Designing a minibinder against a helical surface of OsmC

The chemical problem on this face of OsmC, a bacterial osmotically inducible protein, is that oily and charged side chains sit side by side. A binder has to cover exposed phenylalanine, methionine, leucine and tyrosine while accommodating the lysines and aspartates around them. No affinity has been measured here: all structures and binding outcomes are computed predictions.

The target sequence: MKDKSKELTASVILVNDKLHFSGNVAGNEPVSIDYTPPLGDNLGYTSLELLLLSLTSCMGSAILTFLRKMGKTILACEIHADGTRKQEHPTGFSKITVNIMVKSPDVTDSDMLKVIKLSEDTYCPVWSMIKGNVEVDTKFTIDK

The starting binder, 80 residues long: SLKKEKLTPDEERDIEGMQSVFLELLPDPALANDFGLPPEEELKKGGGNPKEAFYIHATSIFKDDEDFLDAIELFKEKNQ

The binder's first helix lies across target Thr65, Phe66, Lys69 and Met70, its second reaches target Ala62 and Tyr123, and its fourth meets the stretch from target Lys114 to Tyr123. Mutations always refer to the binder, and each candidate is compared with the parent sequence, meaning the best design so far.

The first candidate combines F35E and H57N, and predicted binding is reduced. In the parent sequence, binder Phe35 packs against target Ala62, Thr65 and Tyr123, while binder His57 touches target Thr122 and hydrogen-bonds to Tyr123. The candidate has no reliable docked position. Losing either ring beside the tyrosine could be responsible.

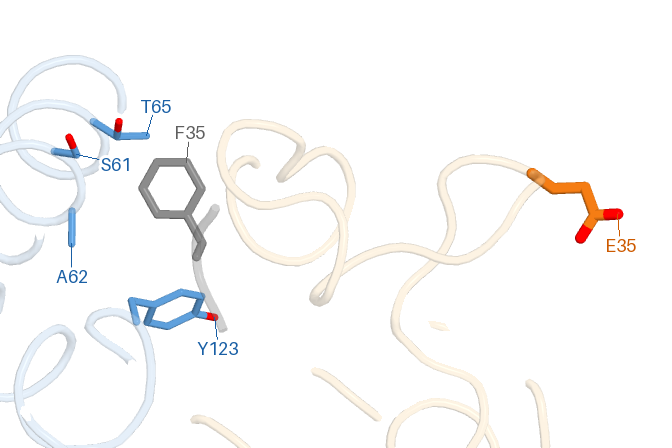
F35E overlaid on the parent's pose near target Ala62, Thr65 and Tyr123, with the old side chain gray, the new one orange and target residues blue. Throughout, dashed lines are the polar contacts of just the one model drawn; the description keeps to bonds found in a majority of the models.

With F22M, the design is expected to be a weaker binder. Binder Phe22 only grazes target Tyr123, yet with methionine the complex cannot be placed confidently. So slight a contact explains little; the ring may instead support the binder's own fold.

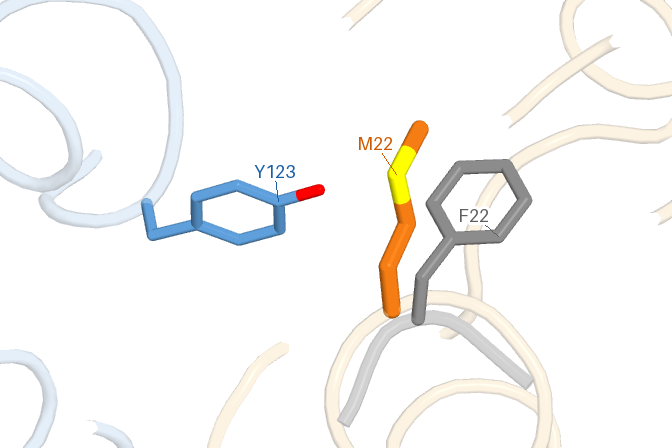
F22M beside target Tyr123.

Pairing F35N with F62M has a negative predicted effect, with no dependable pose. Polar asparagine replaces the ring beside target Tyr123, and flexible methionine replaces binder Phe62, which lies against target Lys114, Lys117 and Leu118. Both changes plausibly cost nonpolar packing, but their shares cannot be separated.

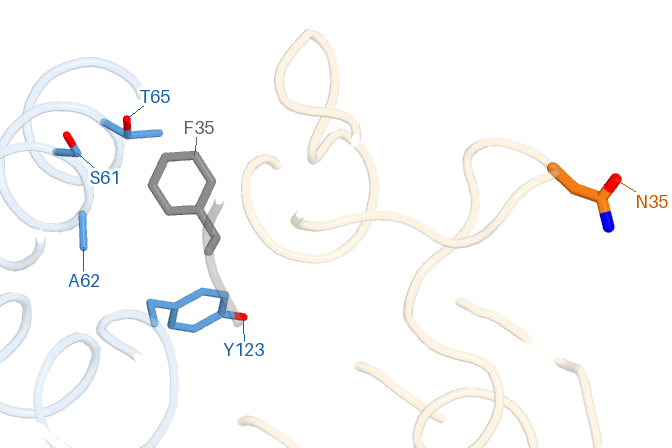
F35N overlaid on the parent's pose, with target Ala62, Thr65 and Tyr123.

D14E together with F22N is computed to be strongly unfavorable, and the binding arrangement becomes uncertain. Binder Asp14 touches target Met70 and sits near the like charge of target Asp111, a charge clash that glutamate would not remove. Asparagine at binder position 22 also takes away the ring, which may matter as much or more.

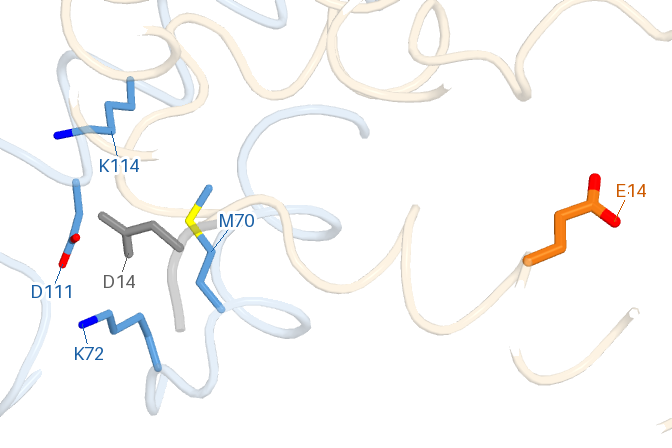
D14E overlaid on the parent's pose among target Met70, Lys72, Asp111 and Lys114.

A candidate carrying V21Q and L25Y is much less likely to bind, by the model. Binder Val21 nestles among target Thr65, Phe66 and Lys69, and binder Leu25 rests on target Tyr123. No convincing complex emerges after the swap, perhaps because larger, more polar side chains fit poorly where the helix approaches closely.

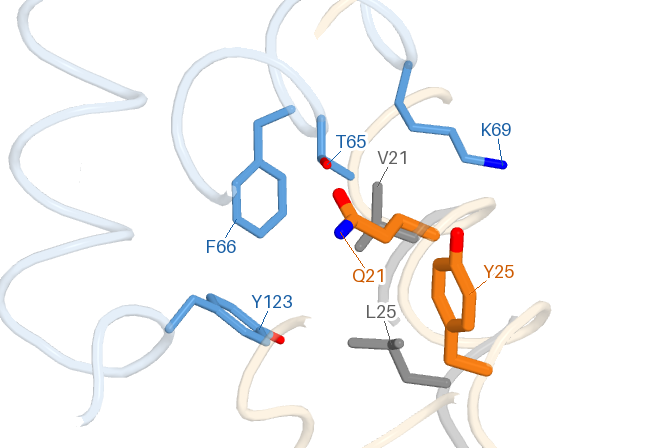
V21Q and L25Y facing target Thr65, Phe66, Lys69 and Tyr123.

S20R alone reduces predicted binding. Binder Ser20 just brushes target Lys69, which forms a salt bridge with binder Glu24. Arginine could repel that lysine or compete for the glutamate, though the candidate's pose is too uncertain to tell.

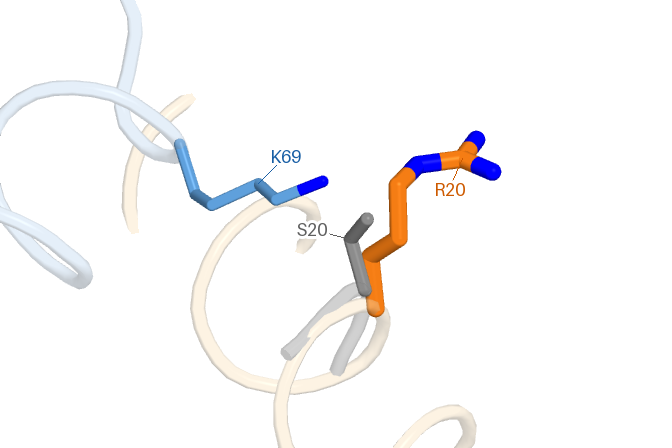
S20R next to target Lys69.

With M18I and D34E, predicted binding is improved. Binder Ile18 keeps methionine's packing on target Phe66, Met70 and Leu118 but gives up target Lys114. Binder Glu34, like the aspartate, hardly reaches target Pro125, and binder Asp14 gains a salt bridge to target Lys72. A compact, branched side chain may suit the oily patch, although neither mutation is tested alone. Both enter the parent sequence.

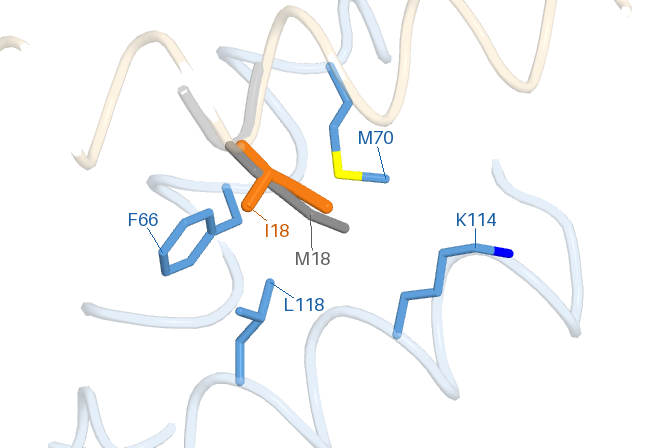
M18I with target Phe66, Met70, Lys114 and Leu118.

For S20A with E34F, the predicted effect is strongly negative. The original side chains only skim target Lys69 and Pro125, respectively, so their contacts do not explain why the candidate has no trustworthy pose. Trading an exposed charge for an oily ring at binder position 34 is one possible cause.

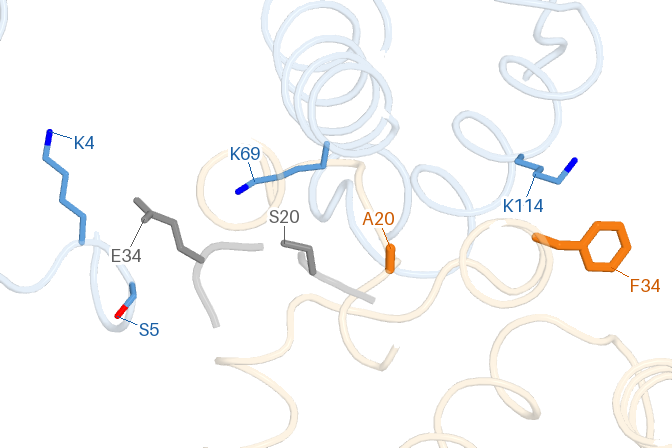
E34F and S20A overlaid on the parent's pose, with target Lys4, Ser5, Lys69 and Lys114.

P27E plus I61V is expected to give a stronger binder. Binder position 27 has no lasting target contact either way, and binder Val61 meets the same target residues as isoleucine: Lys117, Leu118 and Asp121. Elsewhere, binder Phe35 picks up packing on target Ala62, and binder Leu37 on target Thr122. The smaller valine might let the binder settle closer, or removing proline might relax the first helix. Both mutations are carried forward.

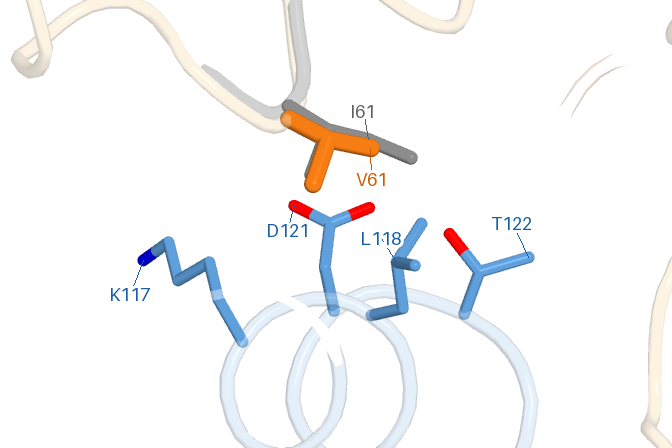
I61V against target Lys117, Leu118, Asp121 and Thr122.

The single mutation D14N is computed to be favorable. Binder Asn14 still touches target Met70, and the like-charge encounter with target Asp111 becomes a hydrogen bond. The salt bridge to target Lys72 goes, as does packing between binder Arg13 and target Met70. An amide of nearly the same shape as the acid apparently gains more by complementing Asp111 than it gives up. Asn14 joins the parent sequence.

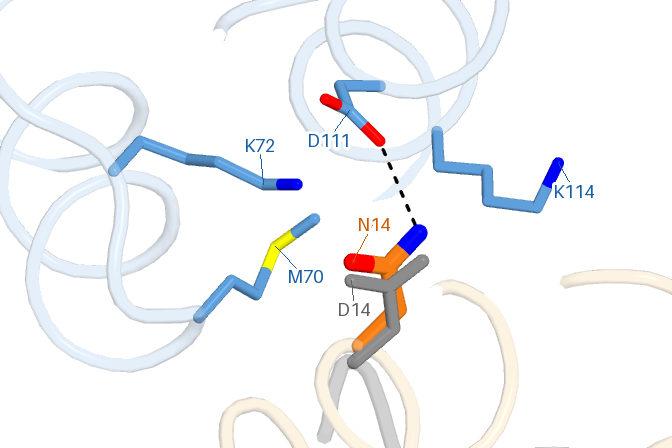
D14N among target Met70, Lys72, Asp111 and Lys114.

K44A leaves predicted binding essentially unchanged. Neither side chain at this position in the binder's third helix holds a contact with the target. Binder Glu34 newly touches target Lys4, without evident benefit, and the parent sequence stays as it is.

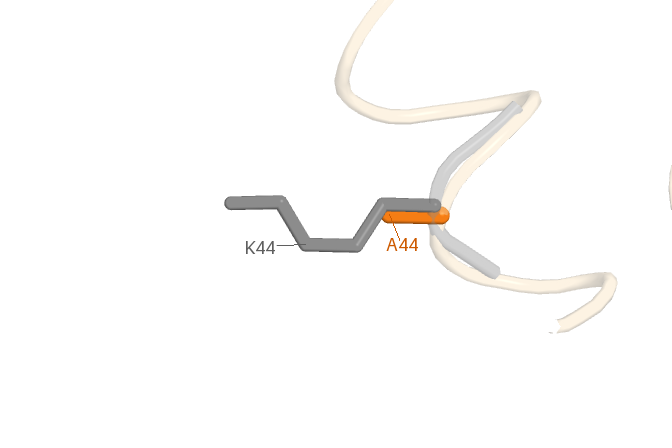
K44A, with no target residue close enough to draw.

With I15L and P38S, the predicted effect is neutral. Neither position, in the binder's first helix and a loop respectively, engages the target consistently before or after, which probably explains the tolerance. Neither mutation is kept.

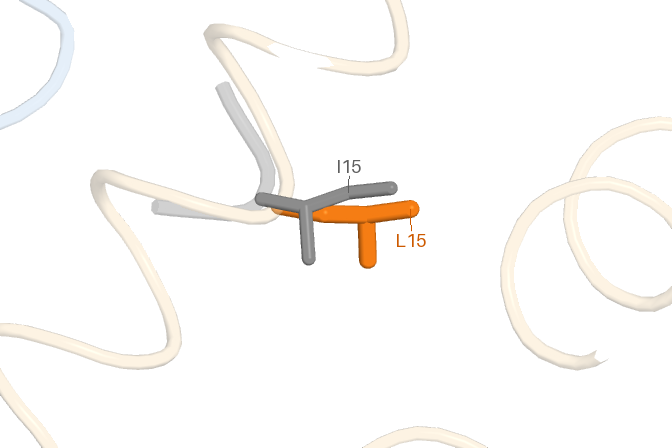
I15L, with no target residue within drawing range.

Combining F62K and F68A is expected to make a much weaker binder, and no credible pose remains. Binder Phe62 covers target Lys114, Lys117 and Leu118, and binder Phe68 also leans on that Lys114. Aromatic rings can pack against a lysine's hydrocarbon stem. This candidate removes both rings and adds a positive charge where it would probably be repelled.

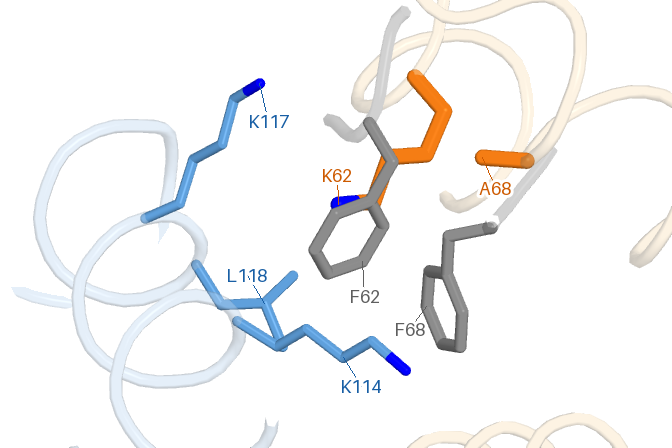
F62K and F68A near target Lys114, Lys117 and Leu118.

N14T with I18M lowers predicted binding. Binder Thr14 still touches target Met70 but loses the hydrogen bond to target Asp111. Where binder Ile18 packs on target Phe66 and Leu118, methionine retains only the leucine. Either loss could account for the decline.

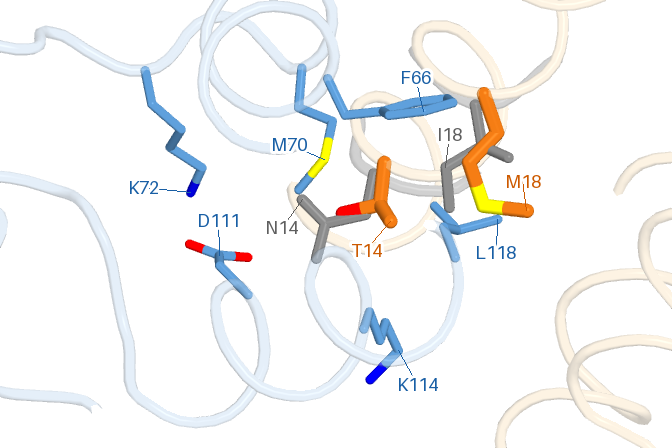
N14T and I18M with target Phe66, Met70, Asp111 and Leu118.

The candidate with N14L and V61Y is far less likely to bind, by the model, and its placement is unresolved. Leucine cannot supply binder Asn14's hydrogen bond to target Asp111. Tyrosine may also be too bulky for the space binder Val61 fills against target Lys117, Leu118 and Asp121.

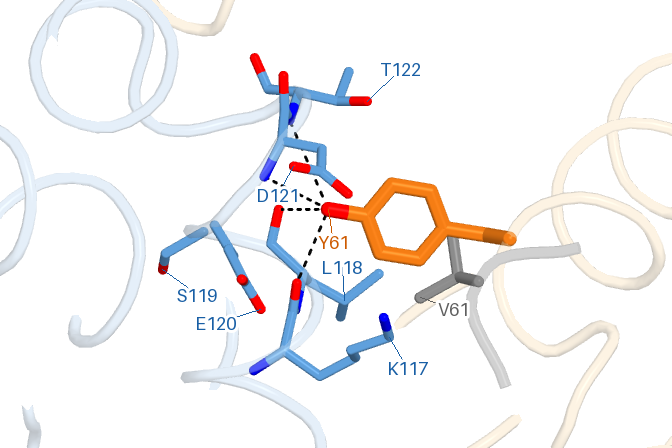
V61Y beside target Lys117, Leu118, Asp121 and Thr122.

A30I and V61A together sharply reduce predicted binding. Binder Ala30 only grazes target Asp3 and Ser5, whereas isoleucine packs on that serine. Binder Ala61, however, scarcely reaches target Lys117, Leu118 and Asp121, all of which valine packs against. An underfilled interface is a plausible explanation, though a cost from Ile30 cannot be excluded.

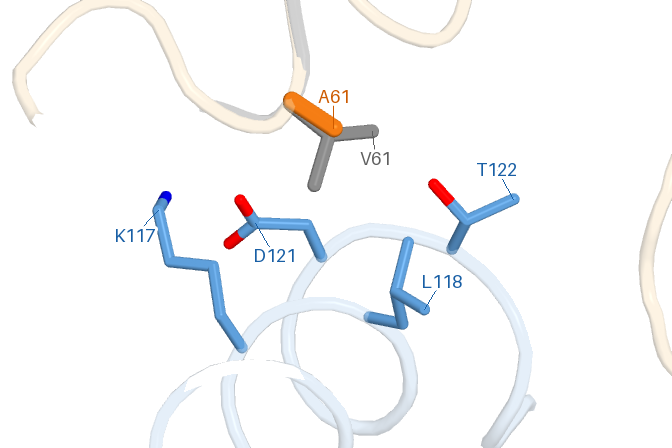
V61A facing target Lys117, Leu118, Asp121 and Thr122.

D65Y with F68Y is computed to be unfavorable. Binder Asp65, in a loop, forms a salt bridge with target Lys114, and tyrosine replaces it with packing on target Lys114 and Lys117. Binder Tyr68 touches target Lys114 as phenylalanine does. The extra packing may not repay the lost charge pair, but the added hydroxyl at binder position 68 could also contribute.

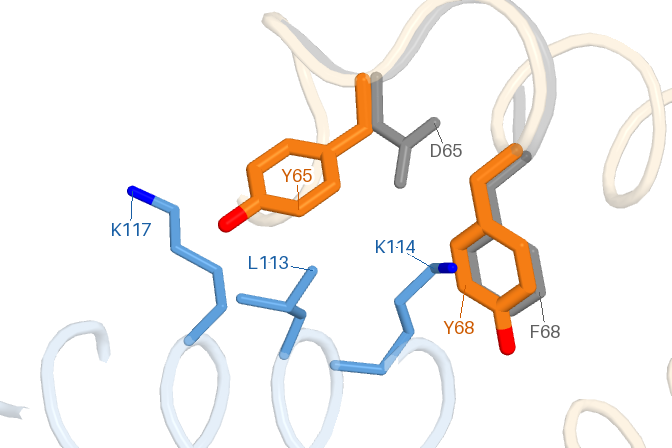
D65Y and F68Y around target Leu113, Lys114 and Lys117.

For N14Y by itself, the predicted effect is large and negative. Binder Tyr14 packs on target Met70 and Lys114 but makes no hydrogen bond to target Asp111. Binder Asn33 gains a hydrogen bond to the backbone of target Ser5, evidently without compensating. A small, well-placed donor seems more valuable at binder position 14 than added bulk.

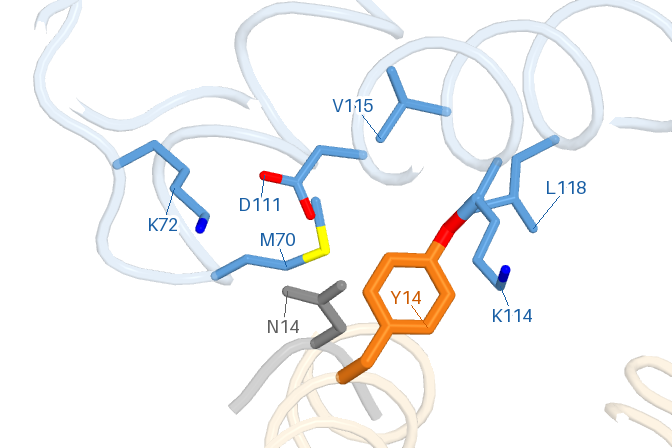
N14Y among target Met70, Asp111, Lys114 and Leu118.

The best design overall carries D14N, M18I, P27E, D34E and I61V. It is predicted to bind far better than the starting design, with a confidently modelled interface.

Its sequence: SLKKEKLTPDEERNIEGIQSVFLELLEDPALANEFGLPPEEELKKGGGNPKEAFYIHATSVFKDDEDFLDAIELFKEKNQ

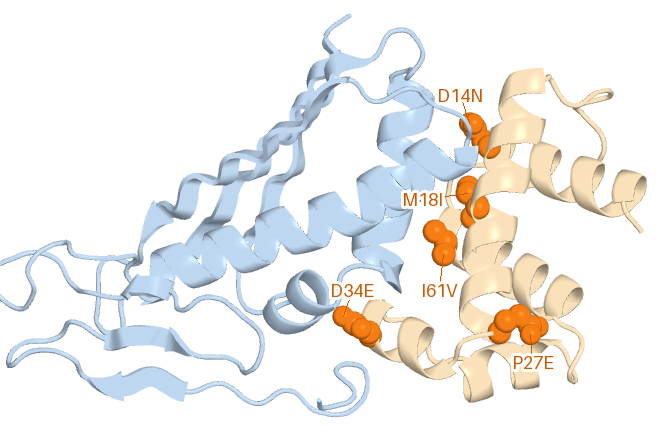
The final complex, with the target pale blue, the binder pale orange and side chains that differ from the start as orange spheres.

The predictions favor a closely fitted nonpolar center. Binder Ile18 and Val21 cover the region around target Phe66, while binder Leu25, Phe35 and His57 gather around target Tyr123, the histidine adding a hydrogen bond. Against target Leu118 and its neighboring lysines, they favor a medium, branched side chain at binder position 61 and phenylalanines at 62 and 68. Most of these preferences come from paired mutations, so the individual assignments are tentative.

At the rim, the predictions favor matched polar partners: binder Glu24 for target Lys69, binder Asp65 for target Lys114 and, with the most direct support, a neutral asparagine at binder position 14 for target Asp111. They argue against an acid or a bulky ring at binder position 14, arginine at 20, and much larger or smaller side chains at 61. They also discourage stripping away the binder's aromatic rings, including Phe22, which appears to matter despite hardly meeting the target.